Shaping a minibinder against a DUF3775 domain-containing protein

The starting design is a helical minibinder of 84 residues that rests mainly its first and fourth helices against the target, a DUF3775 domain-containing protein from Alphaproteobacteria. All structures and binding outcomes here are computed, not measured, and may be mistaken.

Target sequence: MDISPNKVAFVIVRARELGAKVGRWDTPSDDADADTILESRPSDETGRELQSFIRGLNEDEQAALVAIMWIGRETFDDYDEAFQTAKEEAIGPTDAYLLGNPLLADYLEDGLETLGIDTSELEDEIYRKA

Starting design: PPSRYEFSKFAERFKKKYLEMLENSERYRRFMSVPDEEAEEEYEILREEMVEELEDLVENPDLEEAFYEMVDDYMKVIEDARRR

On binder helix 1, Arg4, Phe7, Ser8 and Ala11 gather around target Tyr97 and Gly100, while Tyr18 hydrogen-bonds to the backbone of target Val22. Helix 2 brings Tyr28 against target Trp25, and helix 4 covers the target loop bearing Pro102 and Leu103. Each mutant is made from, and compared with, the best design so far.

The first mutant changes Leu22 to Tyr, Asp73 to Ile and Val77 to Trp. In summary, the prediction is a large setback. No reliable pose emerges, so the cause is uncertain. Isoleucine cannot keep the hydrogen bond from Asp73 to target Tyr107, and tryptophan may be too bulky beside target Val22.

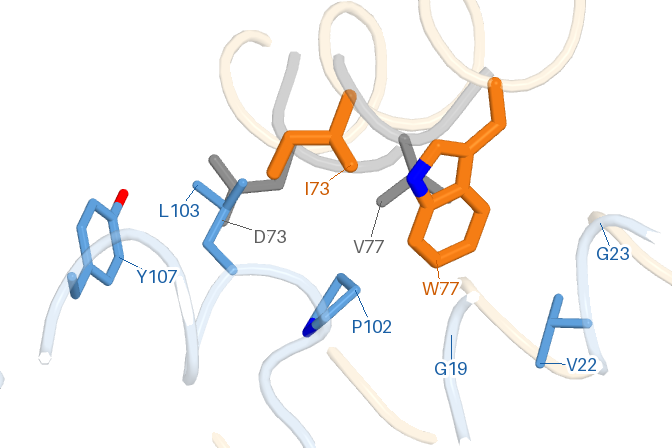
Val77 to Trp and Asp73 to Ile near target Val22, Pro102 and Tyr107, with old side chains gray, new ones orange and target residues blue. In every panel, a dashed line is a polar contact in that particular model; the discussion ignores those that don't recur across predictions.

For binding, changing Arg4 to Ile, Asp73 to Asn and Lys76 to Arg is predicted to be very harmful. The original residues touch target Tyr97, Tyr107 and Leu103, respectively, but the mutant cannot be placed with confidence, and no single edit can be blamed.

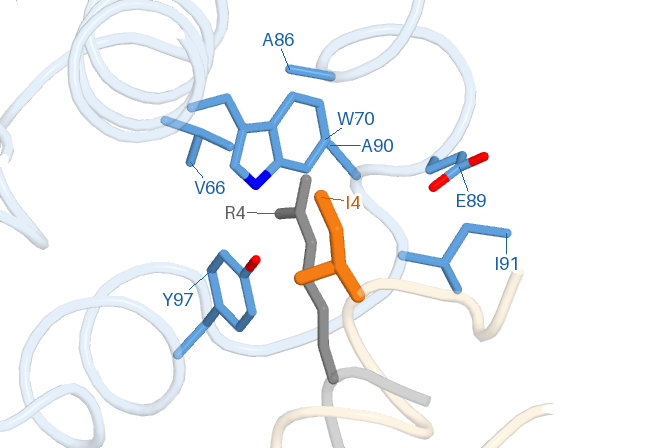
Arg4 to Ile near target Trp70, Glu89 and Tyr97.

With Lys16 to Gln, Glu23 to Ile and Glu69 to Met, the modelled interaction keeps about the same strength. Position 23 moves from target Trp25 to Ile37, and Met69 lies against target Arg73 in place of a salt bridge. That bridge seems dispensable here, but the edits are not kept.

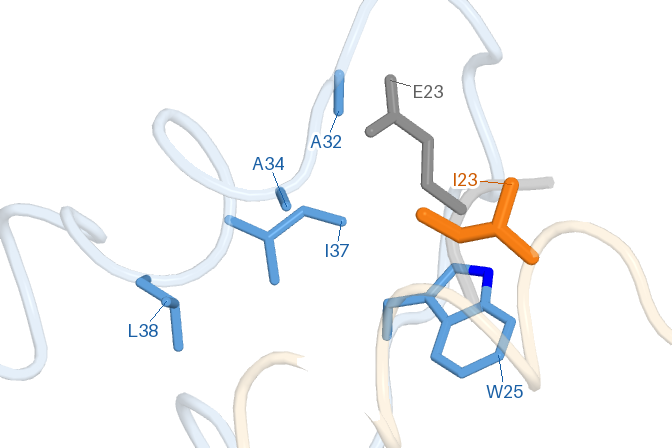
Glu23 to Ile near target Trp25 and Ile37.

The predicted verdict on Ala11 to Val, Asp73 to Ser and Val77 to Arg is a large setback. There is no trustworthy pose to inspect. Valine may crowd target Gly100, and arginine brings a charge to a nonpolar contact with target Val22.

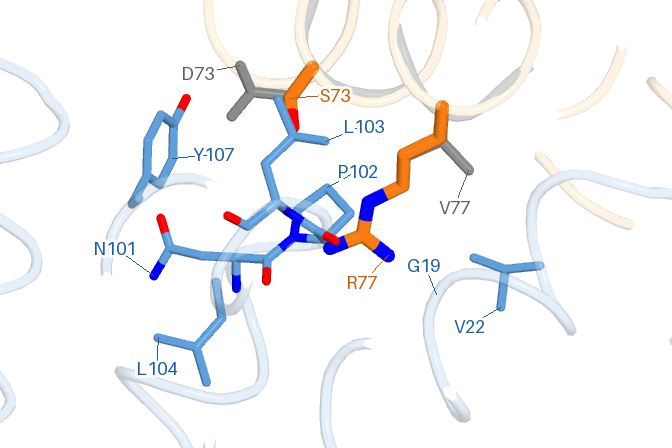
Val77 to Arg and Asp73 to Ser, overlaid on the earlier pose, near target Val22, Pro102 and Tyr107.

Changing Arg4 to Met and Leu19 to Phe, both on helix 1, is predicted to benefit binding. Met4 gives up arginine's hydrogen bonds and lies against target Glu89 and Tyr97. Phe19 meets target Val22 and Trp25 where leucine touched Leu38, and binder Tyr28 gains a hydrogen bond to the backbone of target Gly23. Better nonpolar packing plausibly outweighs the lost bonds. Both edits are carried forward.

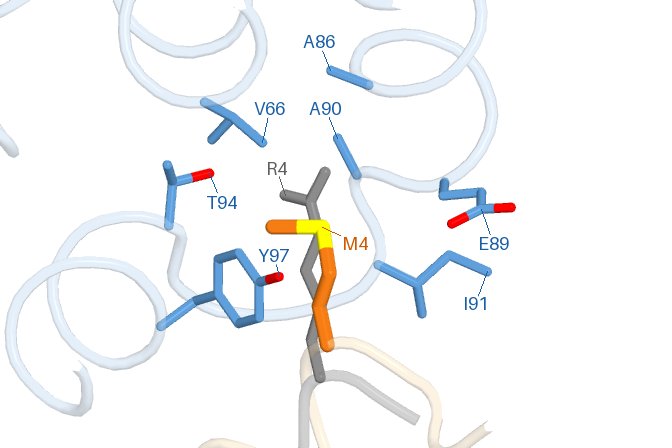
Arg4 to Met near target Glu89, Thr94 and Tyr97.

With Asp73 to Ser and Ala81 to Arg on helix 4, the modelled interaction loses strength. Ser73 still touches target Pro102 and Leu103 but no longer bonds to Tyr107, and position 81 loses its backbone hydrogen bond to target Arg24. The binder shifts, taking its Tyr18 away from target Val22.

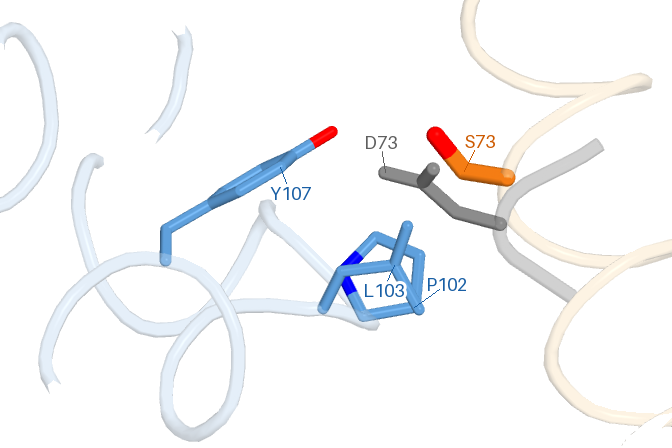
Asp73 to Ser near target Pro102, Leu103 and Tyr107.

Phe7 to Gln with Leu22 to Gln amounts to a large predicted setback. The phenyl ring spans target Tyr97, Gly100 and Asn101, whereas Gln7 reaches only Tyr97. Gln22 lets go of target Trp25, and binder Ser8 and Tyr18 lose their hydrogen bonds. Polar amides appear to be poor substitutes for this pair of hydrophobic side chains.

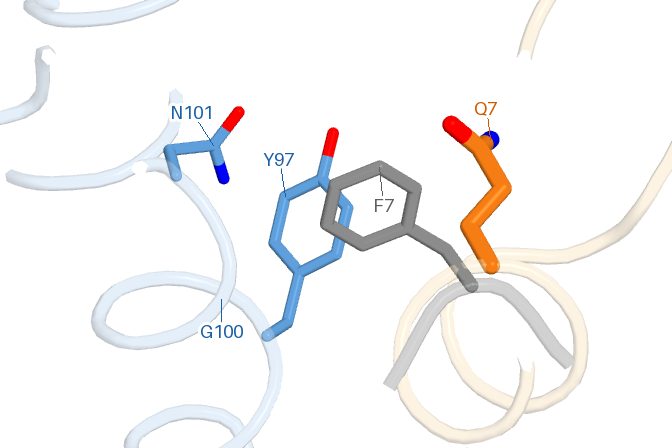
Phe7 to Gln near target Tyr97, Gly100 and Asn101.

For binding, the combination of Phe19 to Leu, Glu69 to Phe and Arg84 to Asp is expected to be very harmful. The binder moves, and none of the new residues holds a steady contact. Gone are the ring against target Val22 and Trp25, the salt bridge to target Arg73 and the contact with target Ala20.

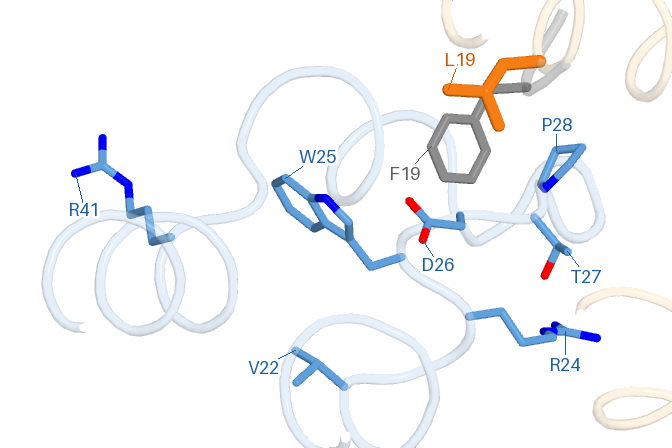
Phe19 to Leu near target Val22 and Trp25.

The mutant with Leu22 to Glu, Lys76 to Arg and Arg84 to Gly loses predicted strength against the best design so far. Arg76 adds a salt bridge to target Asp106, but the other two positions release target Trp25 and Ala20, and the pose shifts. The new charge pair apparently cannot repay those losses.

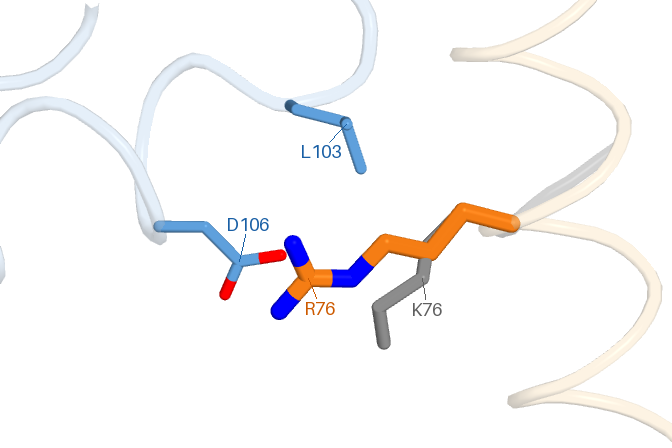
Lys76 to Arg near target Leu103 and Asp106.

For Glu23 to Gly, Met70 to Gln and Glu79 to Asp, the computed result is an improvement. On helix 4, Met70 only grazes target Gly100, whereas the glutamine amide hydrogen-bonds to its backbone. Binder Gly23 keeps little contact with target Trp25, and position 79 stays off the interface. The new bond is the likeliest explanation, though it is not tested alone. All three edits are carried forward.

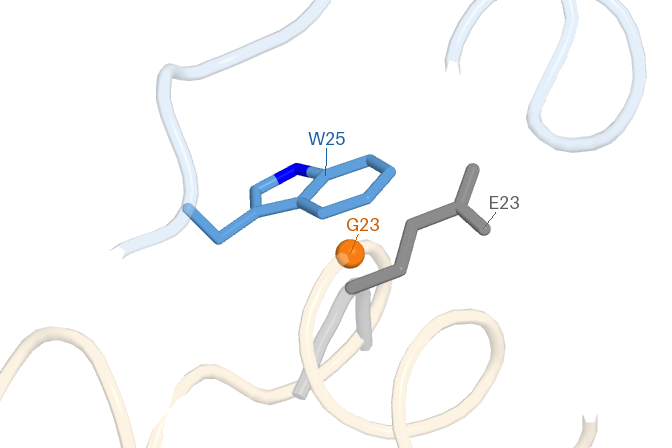
Glu23 to Gly beside target Trp25.

Changing Lys16 to Arg, Arg29 to Met and Arg84 to Asn is predicted to be inconsequential for binding. Binder Arg16 gains a salt bridge to target Asp35, Met29 brushes target Trp25, and position 84 leaves target Ala20. These changes may be minor or may cancel, and they are not kept.

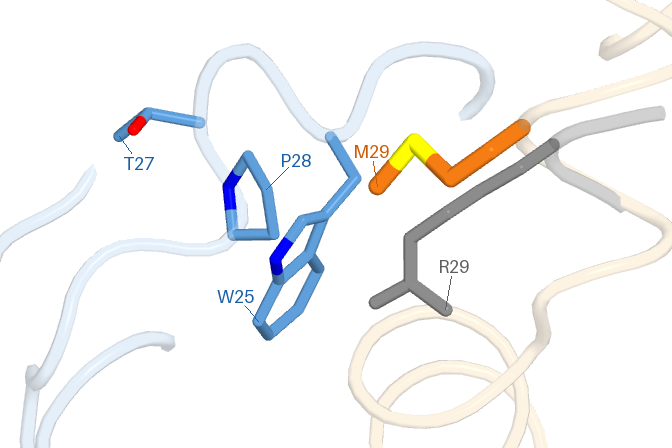
Arg29 to Met near target Trp25, Thr27 and Pro28.

With Glu20 to Asp, Leu22 to Glu and Ala81 to Thr, the modelled interaction weakens greatly. No dependable pose is available to explain why. Glutamate may suit target Trp25 less well than leucine does, and branched threonine may not fit where alanine meets target Gly23 and Arg24.

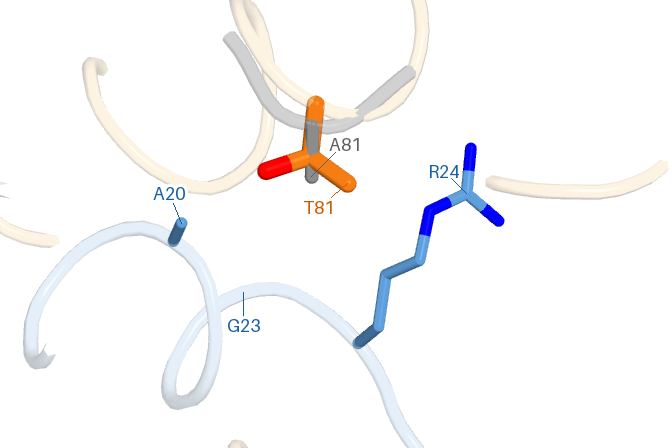
Ala81 to Thr, overlaid on the earlier pose, near target Ala20, Gly23 and Arg24.

Taken together, Met4 to Arg, Tyr5 to Gly and Tyr74 to Arg are a large predicted setback. Arg4 regains hydrogen bonds to target Ala86 and Thr94, but the binder shifts, and both Arg74 and Tyr18 lack contact with target Val22. Glycine, with its flexible backbone, may also loosen helix 1.

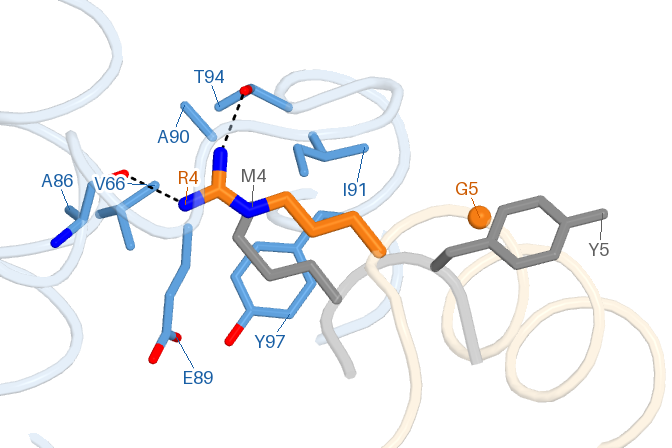
Met4 to Arg and Tyr5 to Gly near target Ala86, Thr94 and Tyr97.

Binding is predicted to suffer from Met4 to Ile with Phe19 to Ala. Ile4 retains target Glu89 and Tyr97 and adds Gly92. Ala19, however, scarcely reaches target Trp25, where phenylalanine also meets Val22, Leu38 and Arg41. The missing ring is therefore the more likely cause.

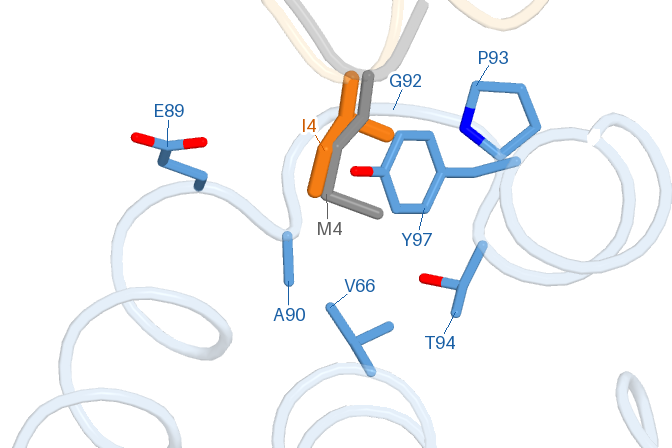
Met4 to Ile near target Glu89, Gly92 and Tyr97.

The mutant with Phe7 to Tyr, Tyr74 to His and Ile78 to Ser loses much predicted strength. Tyr7 gains a hydrogen bond to target Asn101 but leaves Gly100. Meanwhile, binder positions 18, 74 and 77 all part from target Val22, and uncovering that hydrophobic side chain probably costs more than the bond returns.

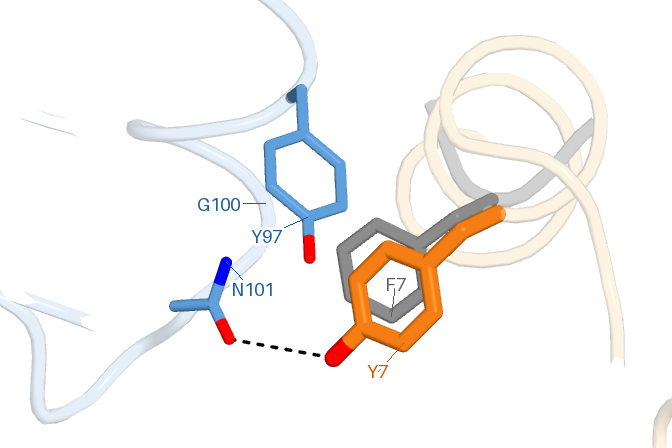
Phe7 to Tyr near target Tyr97, Gly100 and Asn101.

For Lys16 to Glu, Val77 to Leu and Asp80 to Arg, the prediction is an improvement. The longer Leu77 keeps target Val22, Pro102 and Leu103 and also reaches Gly19. Arg80 replaces a like-charge approach to target Asp106 with a salt bridge, although it now lies near the positive target Arg16. Binder Glu16 makes no lasting contact, and Tyr28 loses its bond to target Gly23. Fuller packing and charge pairing may both contribute, and all three edits are carried forward.

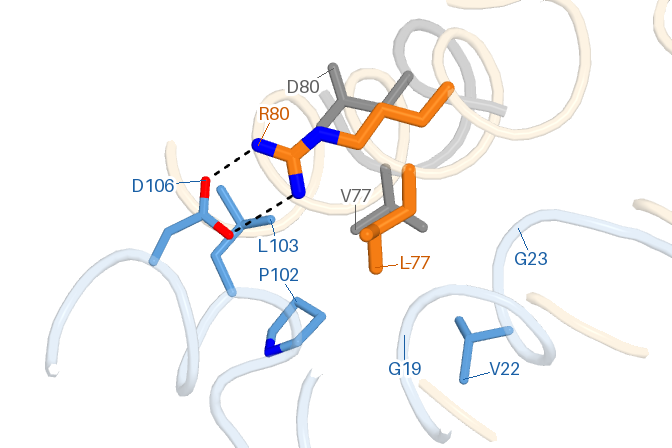
Val77 to Leu and Asp80 to Arg near target Gly19, Val22, Leu103 and Asp106.

For binding, changing Ala11 to Leu, Tyr28 to Ser and Gln70 to Leu is predicted to be very harmful. Positions 28 and 70 lose their hydrogen bonds to the target backbone at Trp25 and Gly100. The larger Leu11 reaches target Tyr97 but may displace its neighbors, since binder Phe7 loses packing and Ser8 its hydrogen bond.

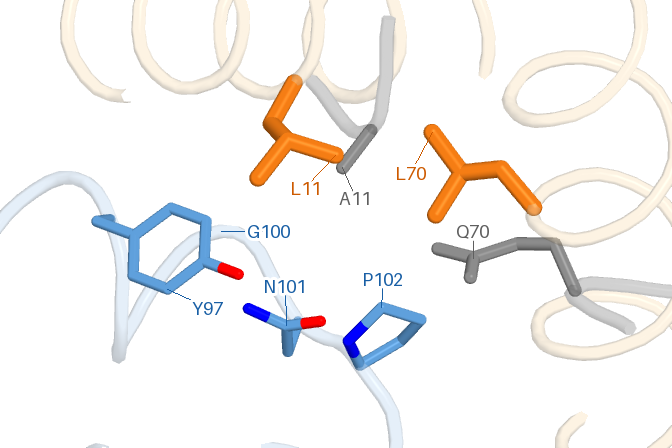
Ala11 to Leu and Gln70 to Leu near target Tyr97, Gly100 and Pro102.

With Phe7 to Gln and Tyr28 to Lys, the modelled interaction is far weaker than in the best design so far. Gln7 again touches only target Tyr97, and Lys28 leaves target Trp25 for a salt bridge with Asp26. The pose shifts and binder Tyr18 disengages, suggesting that the bridge cannot replace the aromatic contacts.

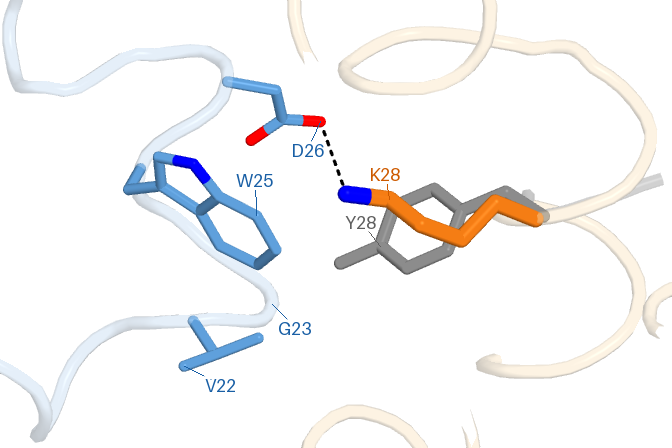
Tyr28 to Lys near target Trp25 and Asp26, with the old binder overlaid on the new pose.

The computed verdict on Tyr5 to Phe, Ser8 to His and Ala81 to Met is a large setback. Position 5 remains marginal. His8 and Met81 find new packing on target Pro93 and Ala20, but the hydrogen bonds to target Tyr97 and Arg24 disappear. Small residues may permit the close approach those bonds require.

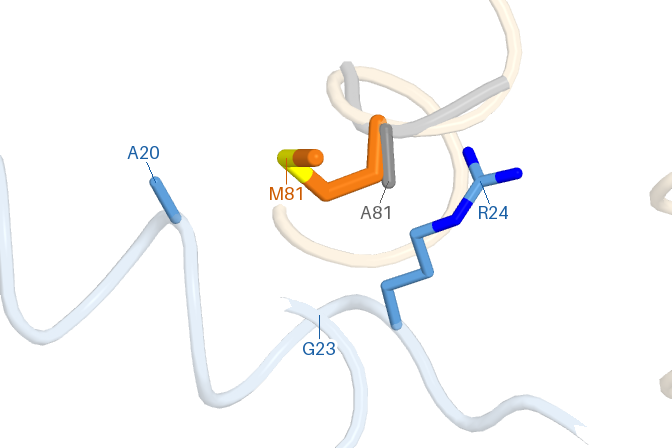
Ala81 to Met near target Ala20, Gly23 and Arg24.

The best design overall combines Arg4 to Met, Lys16 to Glu, Leu19 to Phe, Glu23 to Gly, Met70 to Gln, Val77 to Leu, Glu79 to Asp and Asp80 to Arg. It is predicted to bind far better than the starting design, with a confidently modelled interface.

Final design: PPSMYEFSKFAERFKEKYFEMLGNSERYRRFMSVPDEEAEEEYEILREEMVEELEDLVENPDLEEAFYEQVDDYMKLIDRARRR

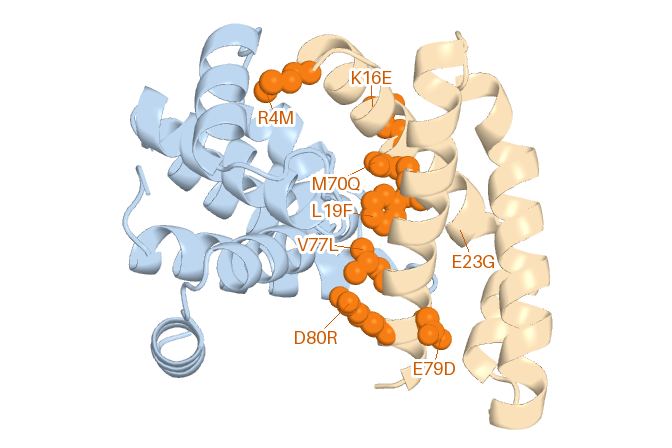
The final complex, with the target pale blue, the binder pale orange and side chains that differ from the start as orange spheres.

The predictions favor a binder that covers the target's nonpolar patches, although edits made in groups leave each position's role an inference. Around target Tyr97, they favor Met4 and the phenyl ring of Phe7. Around target Val22 and Trp25, they favor aromatic Tyr18, Phe19 and Tyr28 together with nonpolar Leu22. Binder Tyr74 and Leu77 span the gap between target Val22 and Pro102.

The favored polar contacts are largely hydrogen bonds to the target backbone, from binder Ser8, Tyr18, Tyr28 and Gln70. Alongside them, Asp73 bonds to target Tyr107 and a positive residue at position 80 faces target Asp106. The predictions argue against enlarging binder Ser8, Ala11 or Ala81, replacing Asp73, trading hydrophobic contacts for salt bridges, or making any edit that draws Tyr18 away from target Val22.